A minibinder and its variants against the putative toxin MJ0142

The starting design is a 94-residue minibinder that lays its second and third helices, and the acidic loop between them, across a largely helical face of the putative toxin MJ0142 from Methanocaldococcus jannaschii. Nothing here is measured; every structure and outcome is a prediction.

Target sequence: MRLKIMELRYKRELEKLIEKAEKSLEASENLYNSEFYDFAVSRIYYSMFYCVKALLLTKEINPKKHSGVLKMFAKEFIKTNELDVELFEYINEAYNYRQTADYDATIEIKKEEAEYLLHKGHIFLNKTKKYLISKNILKGENDNTKS

Starting binder sequence: MSVEEAMKDLDEENIHWILNYIVYEFANALDDSDDDDPEDDRLVRKFFRALFKLFRLIRKLRKDPGSEELKEQIRAQIREVLRVIDELAAHKAQ

Predicted complex (target, then binder):
Amino acid sequence: MRLKIMELRYKRELEKLIEKAEKSLEASENLYNSEFYDFAVSRIYYSMFYCVKALLLTKEINPKKHSGVLKMFAKEFIKTNELDVELFEYINEAYNYRQTADYDATIEIKKEEAEYLLHKGHIFLNKTKKYLISKNILKGENDNTKS
Amino acid sequence: MSVEEAMKDLDEENIHWILNYIVYEFANALDDSDDDDPEDDRLVRKFFRALFKLFRLIRKLRKDPGSEELKEQIRAQIREVLRVIDELAAHKAQ
């Protein structure tokens, strides 16, 4: 009963967050291919950010600030060993590339850095989806949403 | 194993152990955190920046694994990250 109630309340919002993560990563790949590395990194960060918001939603946690999202990710998923510490590394790197003055108007993101983060963005999304499928929150690849 | 023991040989296994330890200690310092506290938010952001600097040094070491200079920089940065975690934990104890 509790699982059914939680699934109904949050299912649509969680699916929209994962869809946003997927679209952000797709957009980042297009920006990377067009050599807009600063913009690509921003979209990679938002892909990871939406993944973590979806994960936290499964625990009914919805922080208002980006630092709160990263903070609760560490506490609820890394400390618990539910997800690997490498995911915290990836989103921390993406966060700082997006936020710090080191990348602002005076320092450009290089191709190698954007390529690295793009690869880690794909890993992040795939592991998030695998986790959610393993908890029966998302359906597997053979879903029946053709209605 | 201790952080000082793991720092003696900065191979991939020990680096991974240290990163797990750091994130675990950060998460422990957040016990009963208050999102309305501006000092808490400032210290969390300070932690994120210190950790980012550590990851950059680790990536540089992977491209130059024999560099004793990079290894010492990494050891110093690990200690800085842990100092920021202690600062956060001390603030929360108030």
């Amino acid at each position: 009963m509790r699982l059914k109630i939680m699934e109904l309340r949050y299912k649509r919002e969680l699916e929209k967050l994962i869809e946003k993560a997927e679209k952000s990563l797709e957009a980042s790949e297009n920006l990377y291919n067009s050599e807009f590395y600063d913009f690509a990194v921003s979209r990679i960060y938002y892909s990871m950010f939406y993944c973590v918001k979806a994960l936290l939603l499964t625990k009914e946690i919805n922080p208002k600030k980006h630092s709160g999202v990263l903070k609760m990710f560490a506490k609820e998923f890394i400390k618990t060993n539910e997800l690997d510490v490498e995911l915290f590394e990836y989103i921390n790197e993406a966060y700082n590339y997006r936020q710090t003055a080191d990348y602002d108007a005076t320092i450009e993101i290089k191709k190698e850095e954007a390529e690295y983060l793009l690869h880690k963005g794909h890993i992040f999304l795939n592991k998030t989806k695998k986790y959610l499928i393993s908890k029966n929150i998302l359906k597997g690849e053979n879903d029946n949403t053709k209605s | 194993m201790s952080v000082e023991e793991a720092m003696k040989d900065l191979d991939e296994e020990n680096i991974h152990w240290i990163l797990n330890y750091i994130v675990y200690e950060f998460a422990n310092a957040l016990d009963d955190s208050d999102d309305d506290d501006p000092e808490d938010d400032r210290l969390v952001r300070k932690f994120f920046r210190a950790l980012f600097k550590l990851f950059r040094l680790i990536r540089k070491l992977r491209k130059d694994p024999g560099s004793e200079e990079l290894k010492e920089q990494i050891r110093a940065q690990i200690r800085e990250v842990l100092r920021v975690i202690d600062e956060l934990a001390a603030h929360k104890a108030q």

The binder's Val23, Phe26, Phe47, Phe48 and Leu51 gather around target Phe88. Further along the third helix, Phe52, Phe55 and Arg59 meet target Glu93 and its neighbours, while the binder's Asp35 and Asp40 pair with target Lys71.

The first candidate, D40W, replaces the third-helix aspartate that pairs with target Lys71. Predicted binding is reduced. Tryptophan only grazes the lysine, so its bulk probably offers little in exchange for the lost charge pair.

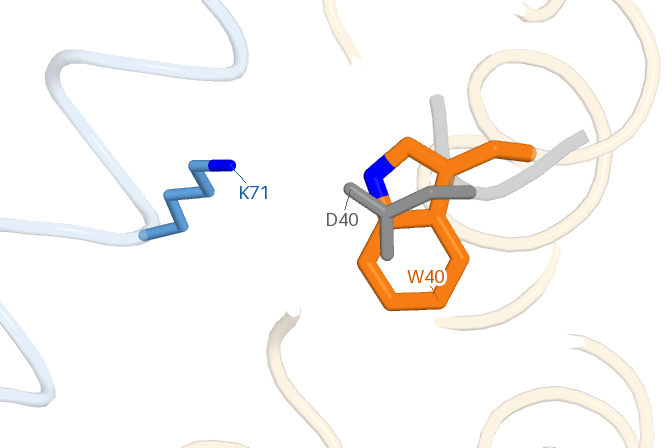
D40W beside target Lys71, with the old side chain gray, the new one orange and target residues blue. The close-ups each come from a single predicted structure, whose polar contacts are dashed; a bond that most other predictions lack is treated as absent in the text.

Next door, D41W removes an aspartate that hydrogen-bonds to target Ser67. This is expected to be a weaker binder than the start. The ring rests on the serine without that bond, and the binder's Asp40 loses its salt bridge; both losses may contribute.

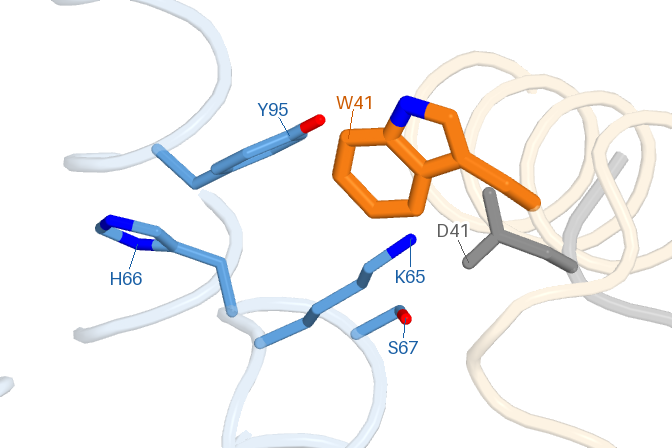
D41W with target Lys65, His66, Ser67 and Tyr95.

F26E, S33Q and F48H come together. Second-helix Phe26 lies against target Lys71, Ala74 and Phe88, loop Ser33 brushes that lysine, and Phe48 sits among target Leu70, Phe88 and Tyr95. Predicted binding is greatly reduced. The complex cannot be modelled reliably, plausibly because two hydrophobic contacts turn polar at once, though no single change can be blamed.

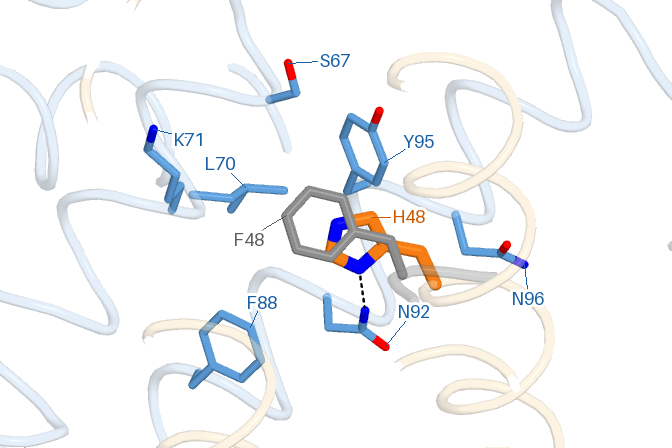
F48H among target Leu70, Phe88, Asn92 and Tyr95.

N20V alters a second-helix asparagine resting on target Val85. Predicted binding is slightly improved, and this becomes the working design. The partner stays the same, and a nonpolar side chain may simply match it a little better.

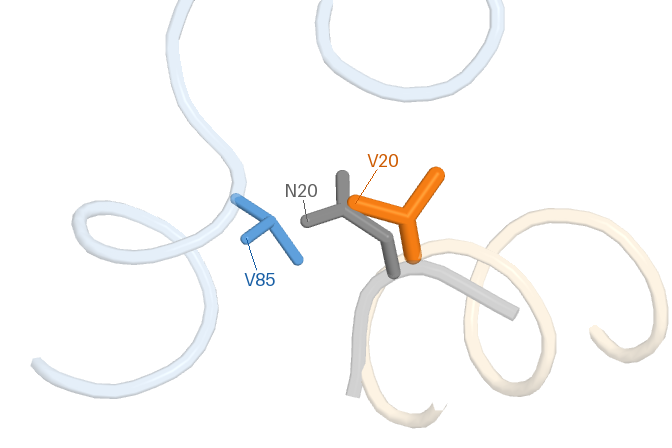
N20V beside target Val85.

F48L exchanges the ring lying among target Leu70, Phe88 and Tyr95 for a branched aliphatic group. The candidate is expected to be a stronger binder and is carried forward. Leucine keeps those partners and the backbone-mediated hydrogen bonds with target Asn92 and Asn96, and adds packing against target Ser67 and Asn92. It probably fits this site better while staying hydrophobic. The binder's Arg59 also gains a salt bridge to target Glu113.

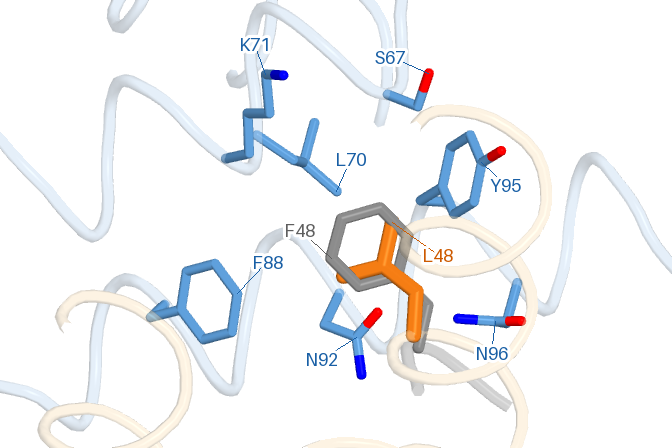
F48L among target Ser67, Leu70, Phe88, Asn92 and Tyr95.

D40E lengthens the acid paired with target Lys71. Predicted binding is essentially unchanged, so aspartate stays. Glutamate makes the same salt bridge, which suggests that charge matters more than reach here.

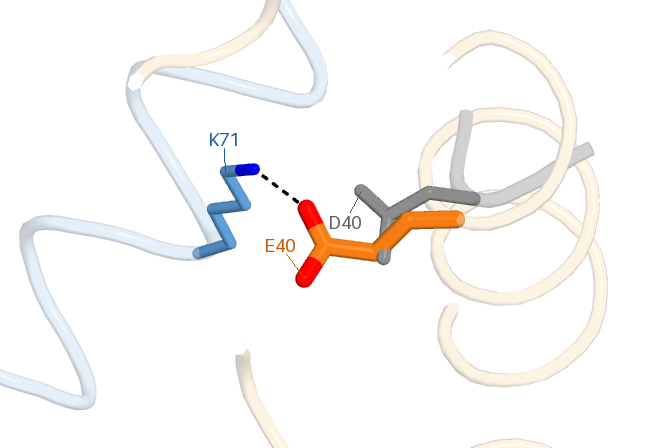
D40E beside target Lys71.

R49L, R56M and R59N remove three arginines from the third helix. The first hydrogen-bonds to target Thr100, the second skims target Tyr97, and the third pairs with target Glu93 and Glu113 while leaning on Tyr116. The result is expected to be a weaker binder. Met56 gains packing against target Glu93 and Tyr97, but Leu49 loses the hydrogen bond and Asn59 manages only a hydrogen bond to target Glu93. Losing positive charge opposite an acidic patch is a likely cost.

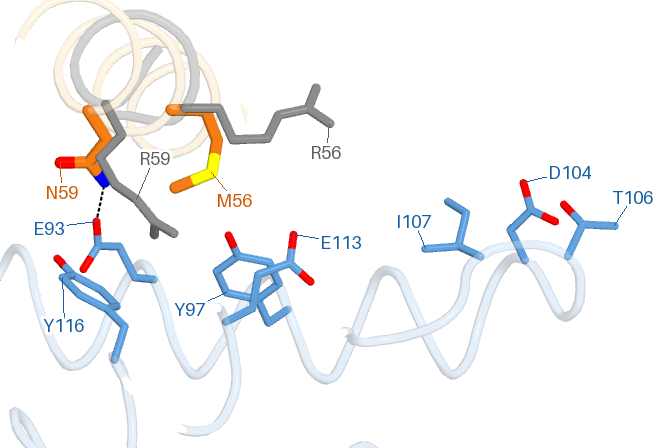
R59N and R56M with target Glu93, Tyr97, Glu113 and Tyr116.

Another candidate combines Y24H, R49L and R59K. Second-helix Tyr24 touches target Lys79 and hydrogen-bonds to Asn81, and the arginines have the partners just described. Predicted binding stays about level, and the changes are set aside. His24 bonds to the backbone of target Ile78, and Lys59 retains the salt bridge to target Glu93. Arg49 thus looks dispensable, while a positive charge at 59 may matter.

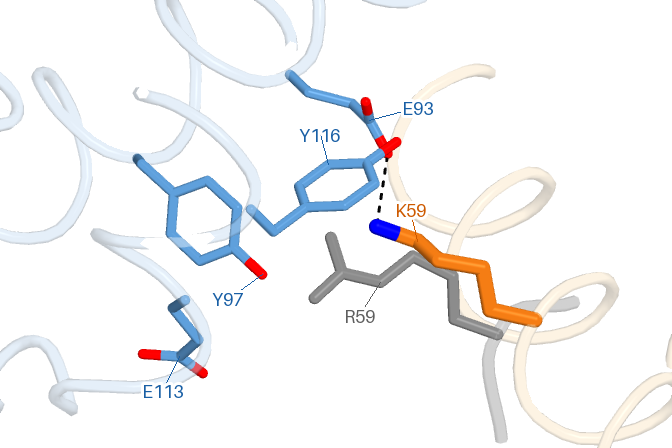
R59K with target Glu93, Tyr97, Glu113 and Tyr116.

V20N, D34P and L51A are tried as a group. Val20 touches target Val85, loop Asp34 has no lasting partner, and Leu51 meets target Phe88. Predicted binding is slightly improved, and all three enter the working design, returning position 20 to asparagine. Pro34 settles against target Ile61, Pro63 and Met72, whereas Ala51 no longer reaches target Phe88. The new loop contact may outweigh that loss, although the changes are not separated here. Target Lys71 also switches its salt bridge from binder Asp40 to Asp31.

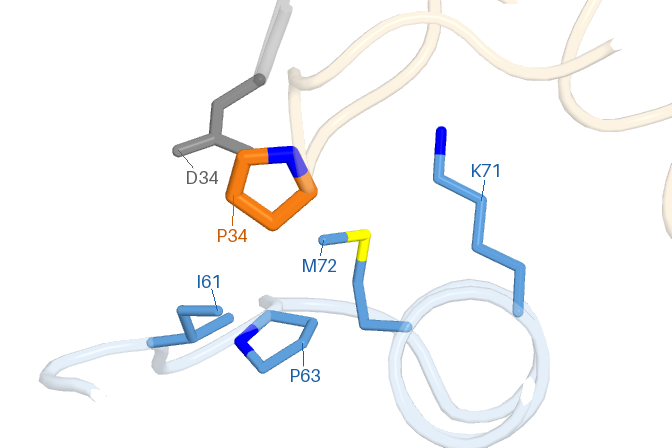
D34P with target Ile61, Pro63, Lys71 and Met72.

D41E extends an aspartate that now pairs with target Lys65 as well as bonding to Ser67. With predicted binding about the same, it is not kept. Glutamate gives up the serine but holds the lysine, which appears to be enough.

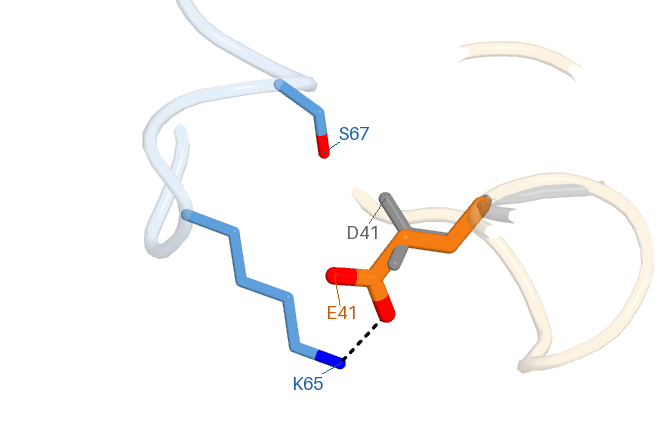
D41E with target Lys65 and Ser67.

D41Y, F52Q and R56Y alter that same aspartate, the phenylalanine spanning target Glu93, Asn96 and Tyr97, and the arginine at the edge of that tyrosine. This is expected to be a much weaker binder. Tyr41 touches target Lys65 without a charge pair, Gln52 keeps only target Asn96, and Tyr56 makes glancing contacts. The lost salt bridge and aromatic packing probably add together.

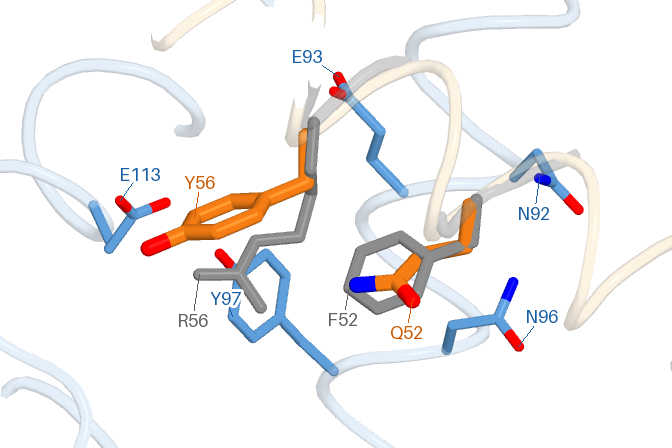
F52Q and R56Y with target Glu93, Asn96, Tyr97 and Glu113.

In the loop, D35E modifies a residue that lies against target Lys64 and bonds to its backbone. Predicted binding is effectively unchanged, and the working design stands. Glutamate preserves the bond and shifts its packing to target Pro63, so either acid seems to serve.

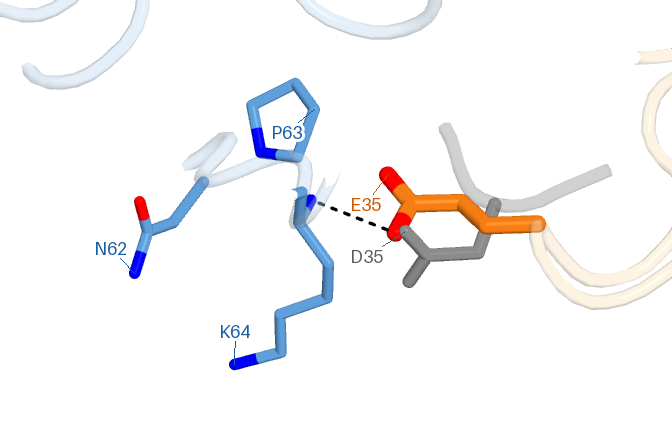
D35E with target Asn62, Pro63 and Lys64.

A27D, L30T and D31S sit where the second helix runs into the loop. Ala27 touches target Lys75 and Lys79, while Leu30 leans on target Lys71 and Asp31 pairs with it. The candidate is expected to be a slightly stronger binder and becomes the working design. Asp27 forms salt bridges to both of its lysines, Thr30 hydrogen-bonds to target Lys75, and Ser31 makes a backbone hydrogen bond with target Lys71. Together they plausibly complement this basic patch better.

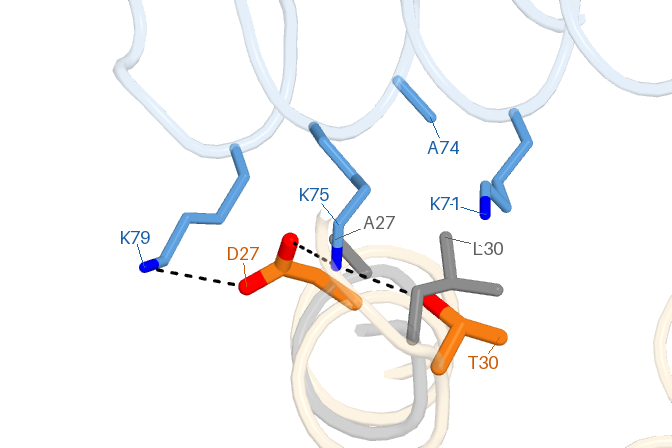
A27D and L30T with target Lys71, Ala74, Lys75 and Lys79.

T30Q, D36L and F52H replace that threonine, a loop aspartate now paired with target Lys71, and the ring over target Tyr97. Predicted binding is reduced. Gln30 loses the bonds to target Lys75, Leu36 trades its salt bridge for packing, and His52 keeps the phenylalanine's partners. The missing hydrogen bonds or the more polar ring could be responsible.

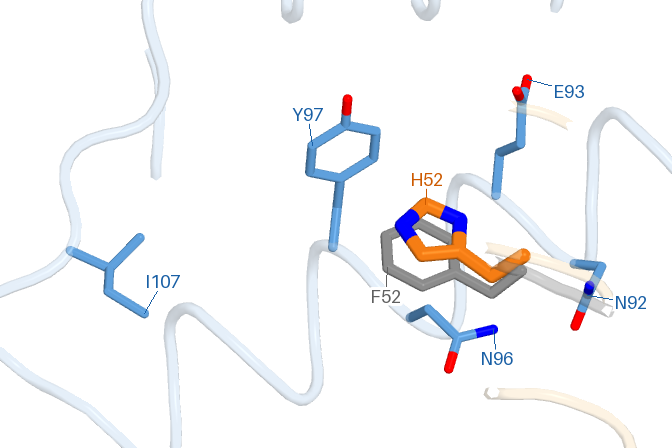
F52H with target Glu93, Asn96 and Tyr97.

On its own, D36M removes the loop charge facing target Lys71. Predicted binding hardly moves, and aspartate is retained. Methionine lies against target Ser67 and Lys71, suggesting that packing can substitute for this salt bridge and that the previous candidate's loss arose mainly elsewhere.

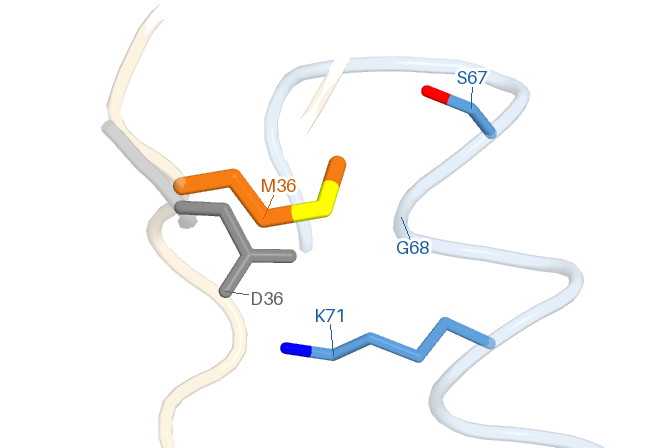
D36M with target Ser67, Gly68 and Lys71.

P34N swaps out the proline resting on target Pro63 and Met72. A weaker binder is expected. Asparagine makes only faint contact with target Asn62 and Pro63, and the binder's Thr30 loses its bonds to target Lys75. Proline probably both supplies a nonpolar surface and shapes the loop.

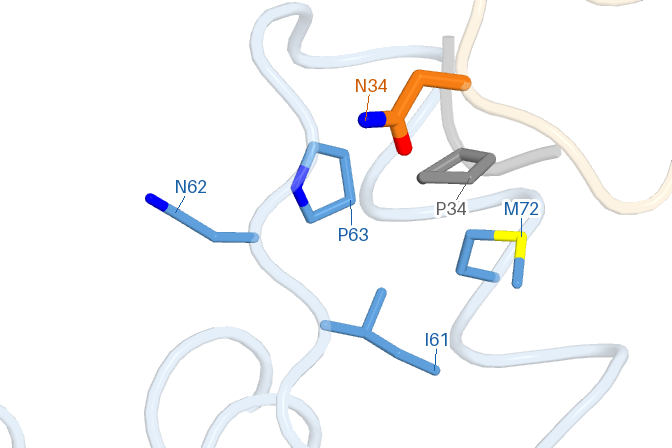
P34N with target Ile61, Asn62, Pro63 and Met72.

R45K changes a third-helix arginine that now lies against target Ser67. Predicted binding is much as before, so arginine remains. Lysine makes the same contact, and the guanidinium group seems unnecessary.

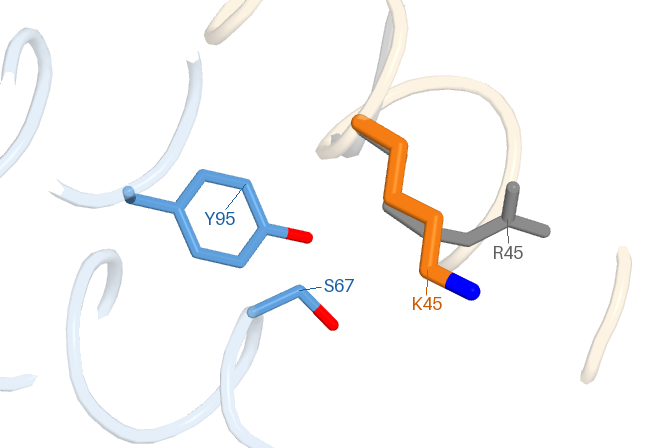
R45K with target Ser67 and Tyr95.

R56V shortens the arginine that scarcely reaches target Tyr97. This leaves predicted binding about the same and is not adopted. Valine only brushes target Glu93 and Tyr97, consistent with a peripheral position.

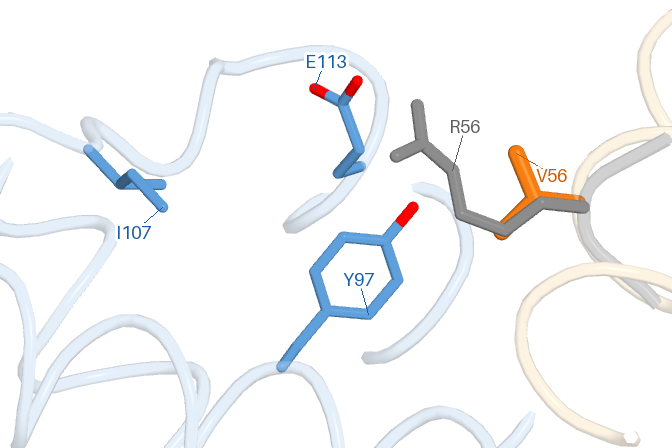
R56V with target Tyr97, Ile107 and Glu113.

L48N, A51S and F55S put small polar groups along the third helix. Leu48 occupies the site by target Leu70 and Phe88, Ala51 grazes target Asn92, and Phe55 covers target Phe88, Glu89, Asn92 and Glu93. Predicted binding is reduced. Asn48 hydrogen-bonds to target His66 and Asn92, and Ser55 to target Glu89, but both leave target Phe88. The new bonds apparently do not repay the lost hydrophobic packing.

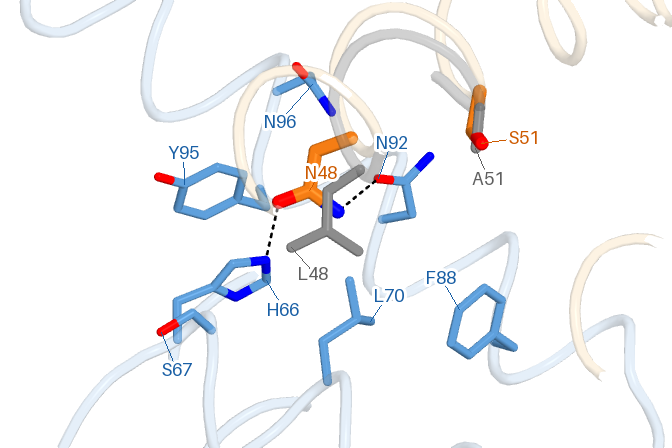
L48N and A51S with target His66, Leu70, Phe88 and Asn92.

The best design overall is the one completed by A27D, L30T and D31S, which also carries D34P, F48L and L51A. It is expected to be a much stronger binder than the start, and its interface is modelled with confidence.

Final binder sequence: MSVEEAMKDLDEENIHWILNYIVYEFDNATSDSPDDDPEDDRLVRKFLRAAFKLFRLIRKLRKDPGSEELKEQIRAQIREVLRVIDELAAHKAQ

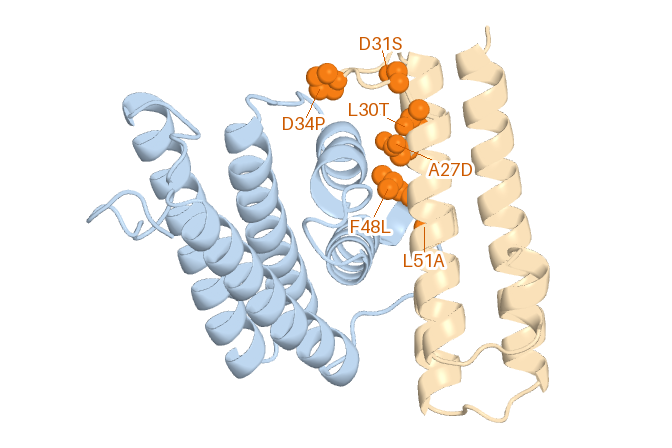
The whole final complex, with the target pale blue, the binder pale orange and side chains that differ from the start as orange spheres.

Against this target, the predictions favor a hydrophobic centre flanked by complementary charges. Binder Val23, Phe47, Leu48 and Phe55 surround target Phe88, with leucine preferred to phenylalanine at 48, and Phe52 extends the packing to target Tyr97. In the loop, they favor proline at 34 against target Pro63 and Met72.

The target's lysines appear best met by an acid at binder position 41 and, on the evidence of grouped changes, an acid at 27 with threonine at 30. Target Glu93 seems to want arginine or lysine at binder position 59. Binder positions 36 and 56 tolerate nonpolar replacements, and 35 and 45 accept like-for-like swaps. The predictions argue against bulky aromatics in place of the acids at 40 and 41, against stripping positive charge opposite the target's acidic patch, and against making the hydrophobic centre polar, even when new hydrogen bonds form.